The target is a universal stress protein from Halobacteriales: MFRIVLATDGNEQRVRKQAKAIASLPDATESIAVTVLHVFKEVYGDQGGTFDMQQYAEPPESVAVASDYLEERGISVSETGASGDPADEILDVARNLGADQIVVGGRKRSPVGKAVFGSVAQDVILRSPFPVLVVGDSVEDEA

The starting binder is: SVRDELEEIVDDLVDEALRSNKKQIRRFRYKDEDGEDKVLLIIAVMQGDTIFISFTSLSALEEYD

The two are predicted to dock like this:
Amino acid sequence: MFRIVLATDGNEQRVRKQAKAIASLPDATESIAVTVLHVFKEVYGDQGGTFDMQQYAEPPESVAVASDYLEERGISVSETGASGDPADEILDVARNLGADQIVVGGRKRSPVGKAVFGSVAQDVILRSPFPVLVVGDSVEDEA
Amino acid sequence: SVRDELEEIVDDLVDEALRSNKKQIRRFRYKDEDGEDKVLLIIAVMQGDTIFISFTSLSALEEYD
Repeated sequence: MFRIVLATDGNEQRVRKQAKAIASLPDATESIAVTVLHVFKEVYGDQGGTFDMQQYAEPPESVAVASDYLEERGISVSETGASGDPADEILDVARNLGADQIVVGGRKRSPVGKAVFGSVAQDVILRSPFPVLVVGDSVEDEA
Repeated sequence: SVRDELEEIVDDLVDEALRSNKKQIRRFRYKDEDGEDKVLLIIAVMQGDTIFISFTSLSALEEYD
């Protein structure tokens, strides 16, 4: 089973393109299992209160967008959440699952046409022992 | 810095993939935080209006020499 961690960033259109990219892989319905991961960046203050709020936080709609797209195509999907530094949590989840690939999203093209990665994507790319896929638009995106 | 270099290489690779509509491949050599030499294989390809950019550590594939 080829295991993919799809790290979502809350952008529904981007995550749909990411899910479409995964669905286009060979034998996706029979040989691919996707874990849709959302990392809650919330870190605030108080030691006890923070924990409780994150247990009850709703994941963003982009998680459902990805999961529904993949399930509609017969691809094995699970959802998971984590809290903390996004790059650290993405890599930890990938290691714990024995992932074969990580999909991270999100690049903004600047007004001068340069592609700019978000810091999370860069950290994952440079630190990952697993293959990393970034999916973007050929036209300008918003960060 | 390594991050700036990565962004420049990817930007060039993406621009070339967009212009040529052909798969573009680049090896990026850098030193990680521990001073270890690393090689990253970067592949950019257009499919429709979507750009796919893959990054594979060749050091994890037992790079030689």

All structures and changes in binding described here are computed predictions, and none has been checked by experiment.

Carrying L6→F/L18→F/I51→F/A60→L, the binder is predicted to attach about as firmly as its parent, the starting design. On the first helix, F6 reaches beyond target L126 to F117, Q122 and I125, while F18 keeps the contact with target S138. On the third strand, F51 adds target G106, V116 and D137; L60 stays off the interface. The rings cover more surface without a clear benefit, so the parent stays.

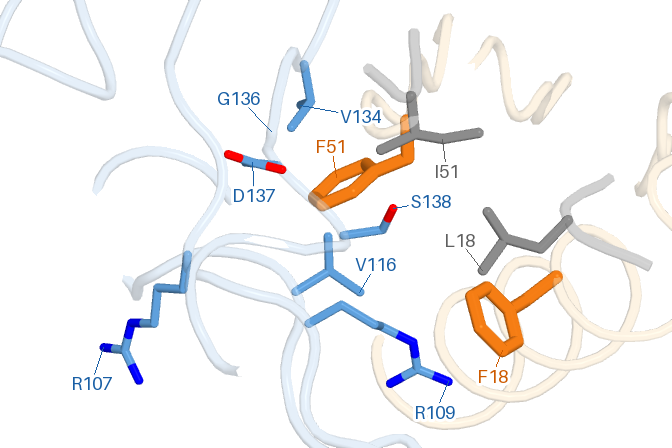
I51→F and L18→F, with old side chains in gray, new ones in orange, and target residues including V116, G136 and S138 in blue. The close-ups each come from a single predicted structure, whose polar contacts are dashed; the discussion ignores those that don't recur across predictions.

The design D15→H/I53→M/S54→A/S57→E leaves the predicted stability of the complex about unchanged. H15 gives up the helix's salt bridge to target R109, while M53 keeps its backbone hydrogen bond to target V134 and now leans against V134 and R107. Positions 54 and 57 only graze the target, before and after. Gains and losses may cancel.

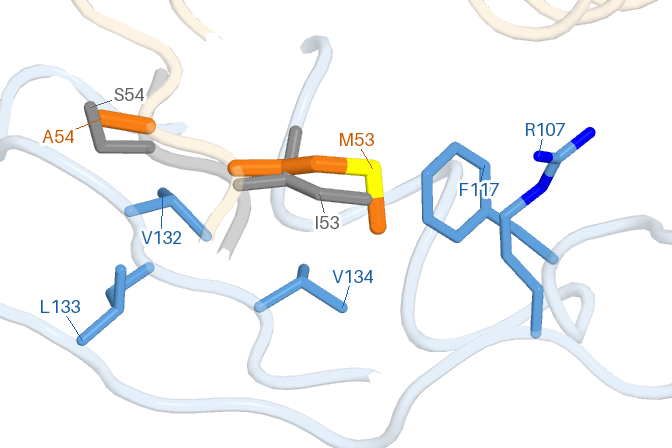
I53→M and S54→A beside target R107, V132, L133 and V134.

In the Y30→N/F55→W variant, the binder's predicted hold is far weaker. Y30, on the first strand, lies against target L126 and hydrogen-bonds to its backbone; the short asparagine hardly reaches it. W55 keeps the contacts of F55 with target F117, I125, V132 and V134, though its larger ring may fit this hydrophobic patch poorly. Either change could be responsible, and neither is kept.

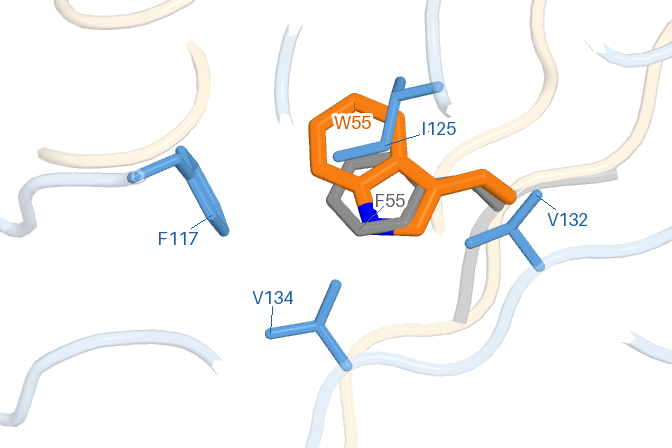
F55→W among target F117, I125, V132 and V134.

When it comes to E8→V/V14→I/D49→E/T50→Q, predicted binding stays about where it was. Helix positions 8 and 14 have little or no contact with the target. In the loop, E49 loses the salt bridge to target K17 and meets V139, while neighboring Q50 hydrogen-bonds to the target's K17 backbone and touches V135. This looks like an even trade of polar contacts.

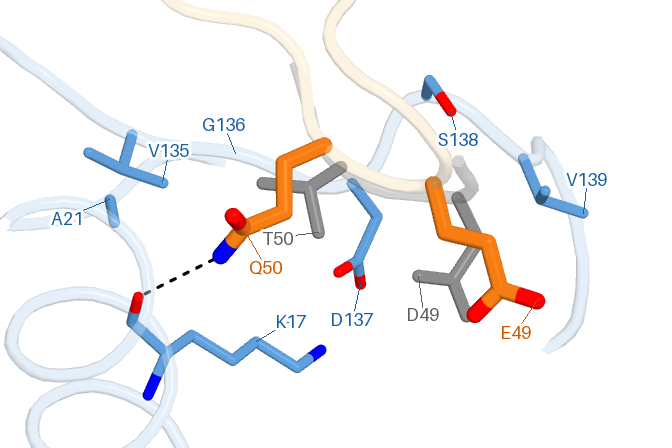
D49→E and T50→Q near target K17, V135, S138 and V139.

With L6→M/F52→M, the binder is expected to attach about as firmly as the parent. M6 adds target Q122 and I125 to its contact with L126. On the third strand, M52 largely loses the contact that the ring made with target A21, L133 and V135. One change may offset the other, or both may matter little.

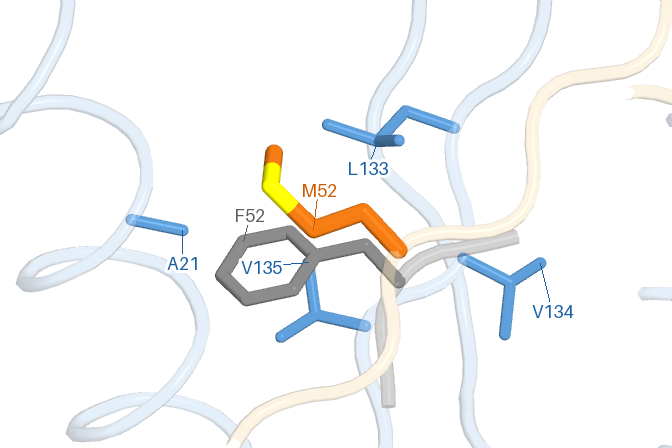
F52→M facing target A21, L133 and V135.

The computed outcome of R3→E/E8→R/D11→E/T56→K is a complex about as stable as before. E3 replaces a salt bridge to target D123 with a pairing of like charges, and E11 loses the bridge to target R109 while touching K114 and V116. Neither R8 nor K56 makes a lasting contact. The helix's salt bridges seem to contribute little, perhaps because water competes for them.

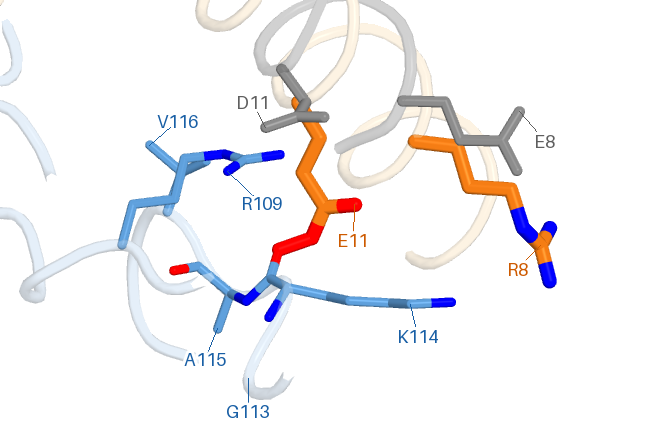
D11→E and E8→R with target R109, K114, A115 and V116.

In the L18→R/F55→L design, the modelled hold is essentially unchanged. R18 gains a salt bridge to target E140 and hydrogen bonds to the backbone of D137 and S138. L55 keeps its backbone pairing and still meets target F117 and I125, but its smaller side chain no longer rests on V132 and V134. The new polar contacts could be masking a cost at position 55.

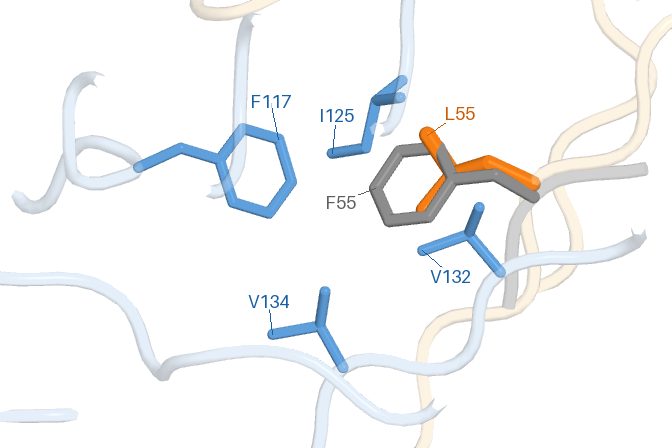
F55→L among target F117, I125, V132 and V134.

As for D15→E/D49→H/I51→N/F52→Y, predicted binding remains level with the parent. Salt bridges from positions 15 and 49 to target R109 and K17 disappear. N51 adds a hydrogen bond to the backbone of target G136, and Y52 covers the same surface as phenylalanine. The backbone pairing with target G136 and S138 survives, which may explain the tolerance.

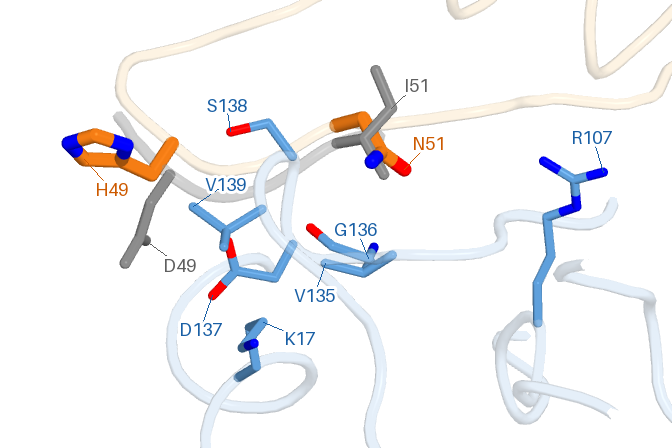
I51→N and D49→H near target K17, G136 and S138.

Carrying Y30→R/M46→L, the binder is predicted to attach with much the same firmness. R30 loses the hydrogen bond and most of the contact with target L126, and L46, on the second strand, only brushes target S138. Since the tyrosine is dispensable here, suspicion for the earlier large loss shifts toward W55, although a problem specific to N30 remains possible.

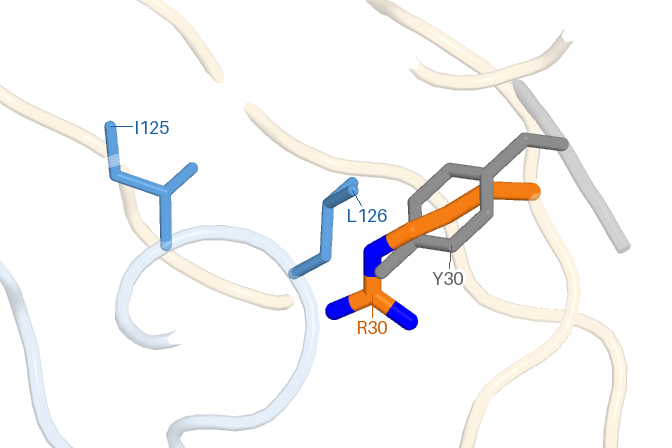
Y30→R beside target I125 and L126.

The pair R3→Q/D15→E leaves the modelled complex about as stable as the parent's. Q3 lies against target Q122 and L126 but cannot form the salt bridge to D123, and E15 scarcely reaches target R109. Again, these charge pairs on the helix appear optional.

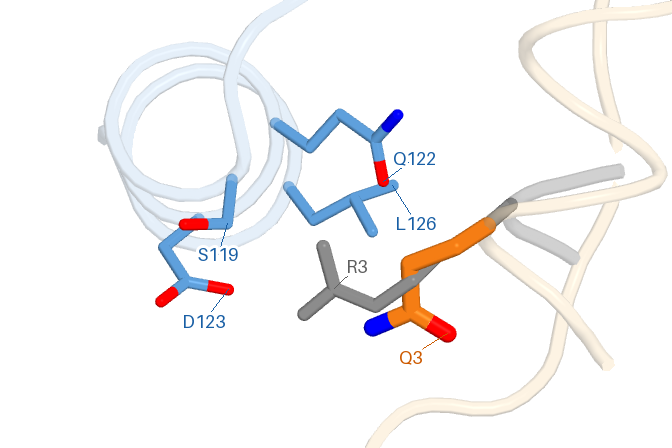
R3→Q near target Q122, D123 and L126.

In the D11→N/D15→N/I51→L/I53→T variant, the predicted hold is about the same. Both asparagines give up salt bridges to target R109, though N11 finds a hydrogen bond to target R107. L51 and T53 preserve the backbone bonds to target G136 and V134. Such bonds belong to the main chain, which probably lets these positions accept varied side chains.

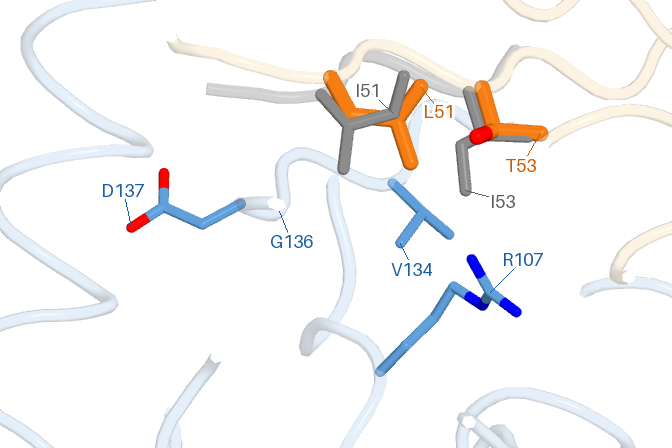
I51→L and I53→T alongside target R107, V134 and G136.

Turning to R3→H/I51→L/I53→V/E63→L, computed binding stays roughly where it was. H3 makes a hydrogen bond to target D123 in place of the salt bridge, and L63, on the second helix, has no lasting contact. L51 and V53 retain the strand pairing, as is usual for swaps among similar aliphatic residues.

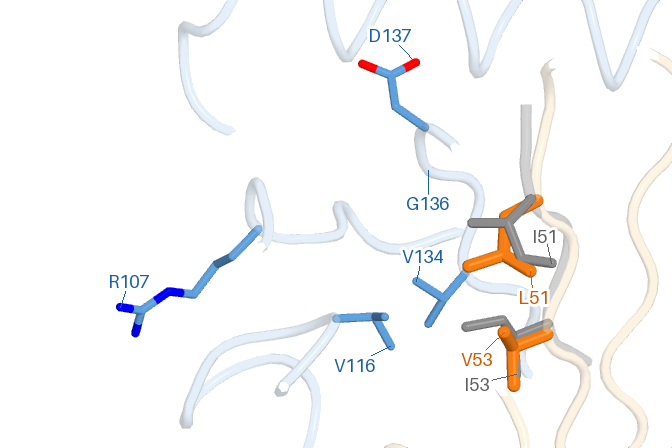
I51→L and I53→V alongside target V116, V134 and G136.

With R3→I/M46→F, the binder is expected to attach about equally well. I3 trades the salt bridge to target D123 for nonpolar contact with L126, while F46 only skims target S138 despite its size. Nearby, binder L6 loses target L126 and binder E7 gains target V116 and F117. The helix seems able to rearrange its contacts at little cost.

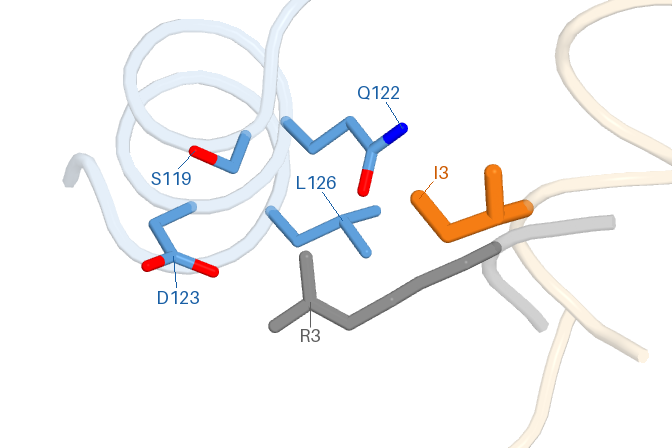
R3→I near target Q122, D123 and L126.

The design S54→F/S57→R is predicted to stabilize the complex. Both serines sit on the third strand and hardly reach the target. F54 now lies against target L133, and R57 hydrogen-bonds to the backbone of target R127. Longer side chains plausibly use surface that the serines left open, though the credit cannot be divided between them. The earlier A54 and E57 made no such contacts. This design becomes the parent.

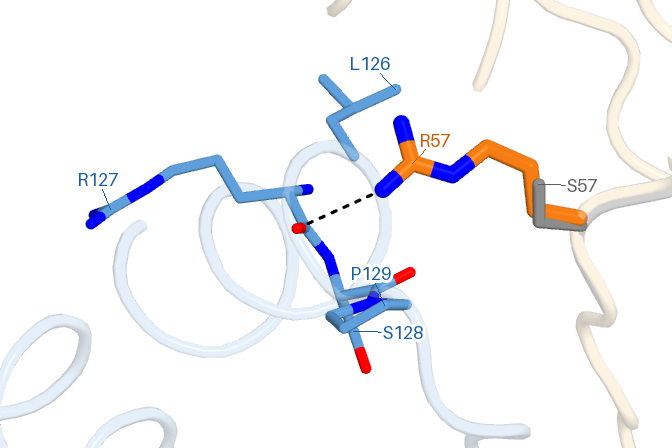
S57→R beside target L126, R127, S128 and P129.

In the V10→A/I25→S variant, the predicted hold roughly matches that of the new parent. A10 still touches target F117 from the helix, and position 25, on the first strand, stays out of contact. Binder E7 and I53 also gain contacts with target F117, possibly compensating for the smaller side chain. Neither change is carried forward.

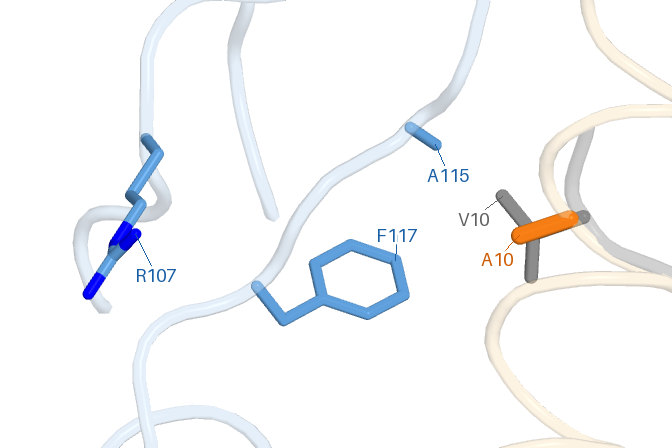
V10→A with target R107, A115 and F117.

When it comes to Y30→F/T50→L/I51→L/F54→L, predicted binding gets better. Where T50 made only glancing contact, L50 settles against target K17, K20 and A21; lysine's long hydrocarbon stem can be a good partner for leucine. F30 keeps contact with target L126 without the hydrogen bond, L51 adds target D137, and L54 still covers target L133. Binder D49 also gains a salt bridge to target K20. L50 is a plausible source of the gain, since L51 appeared earlier without benefit, but no design isolates it. All four changes are kept.

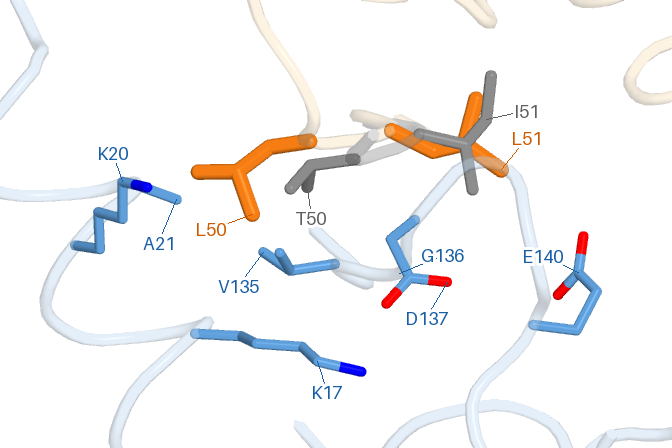
I51→L and T50→L with target K17, K20, A21, G136 and D137.

The best design overall, predicted to bind better than the start, carries Y30→F/T50→L/I51→L/S54→L/S57→R: SVRDELEEIVDDLVDEALRSNKKQIRRFRFKDEDGEDKVLLIIAVMQGDLLFILFTRLSALEEYD

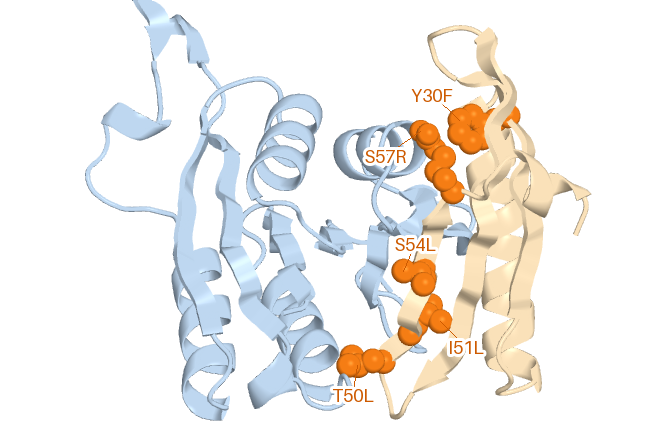
The final complex, with the target in pale blue, the binder in pale orange, and side chains that differ from the start as orange spheres.

For this target, the predictions favor a binder strand whose positions 51, 53 and 55 pair by backbone hydrogen bonds with target G136, V134 and V132. Along that strand, they favor side chains long enough to reach nearby surface: leucine at 50 against the target helix bearing K17, K20 and A21, leucine or phenylalanine at 54 over target L133, and arginine at 57 bonding to the backbone of target L126 and R127. These preferences come from changes made in groups. Phenylalanine at 55 suits the hydrophobic patch around target F117 and I125, while 51 and 53 tolerate variety.

Binder positions 6, 10 and 30 supply nonpolar cover for target L126 and F117, and the ring at 30 appears not to need a hydroxyl. Adding bulk to the first helix or rearranging its salt bridges brings no predicted gain in these designs. The combination to avoid is asparagine at 30 with tryptophan at 55, which sharply weakens predicted binding.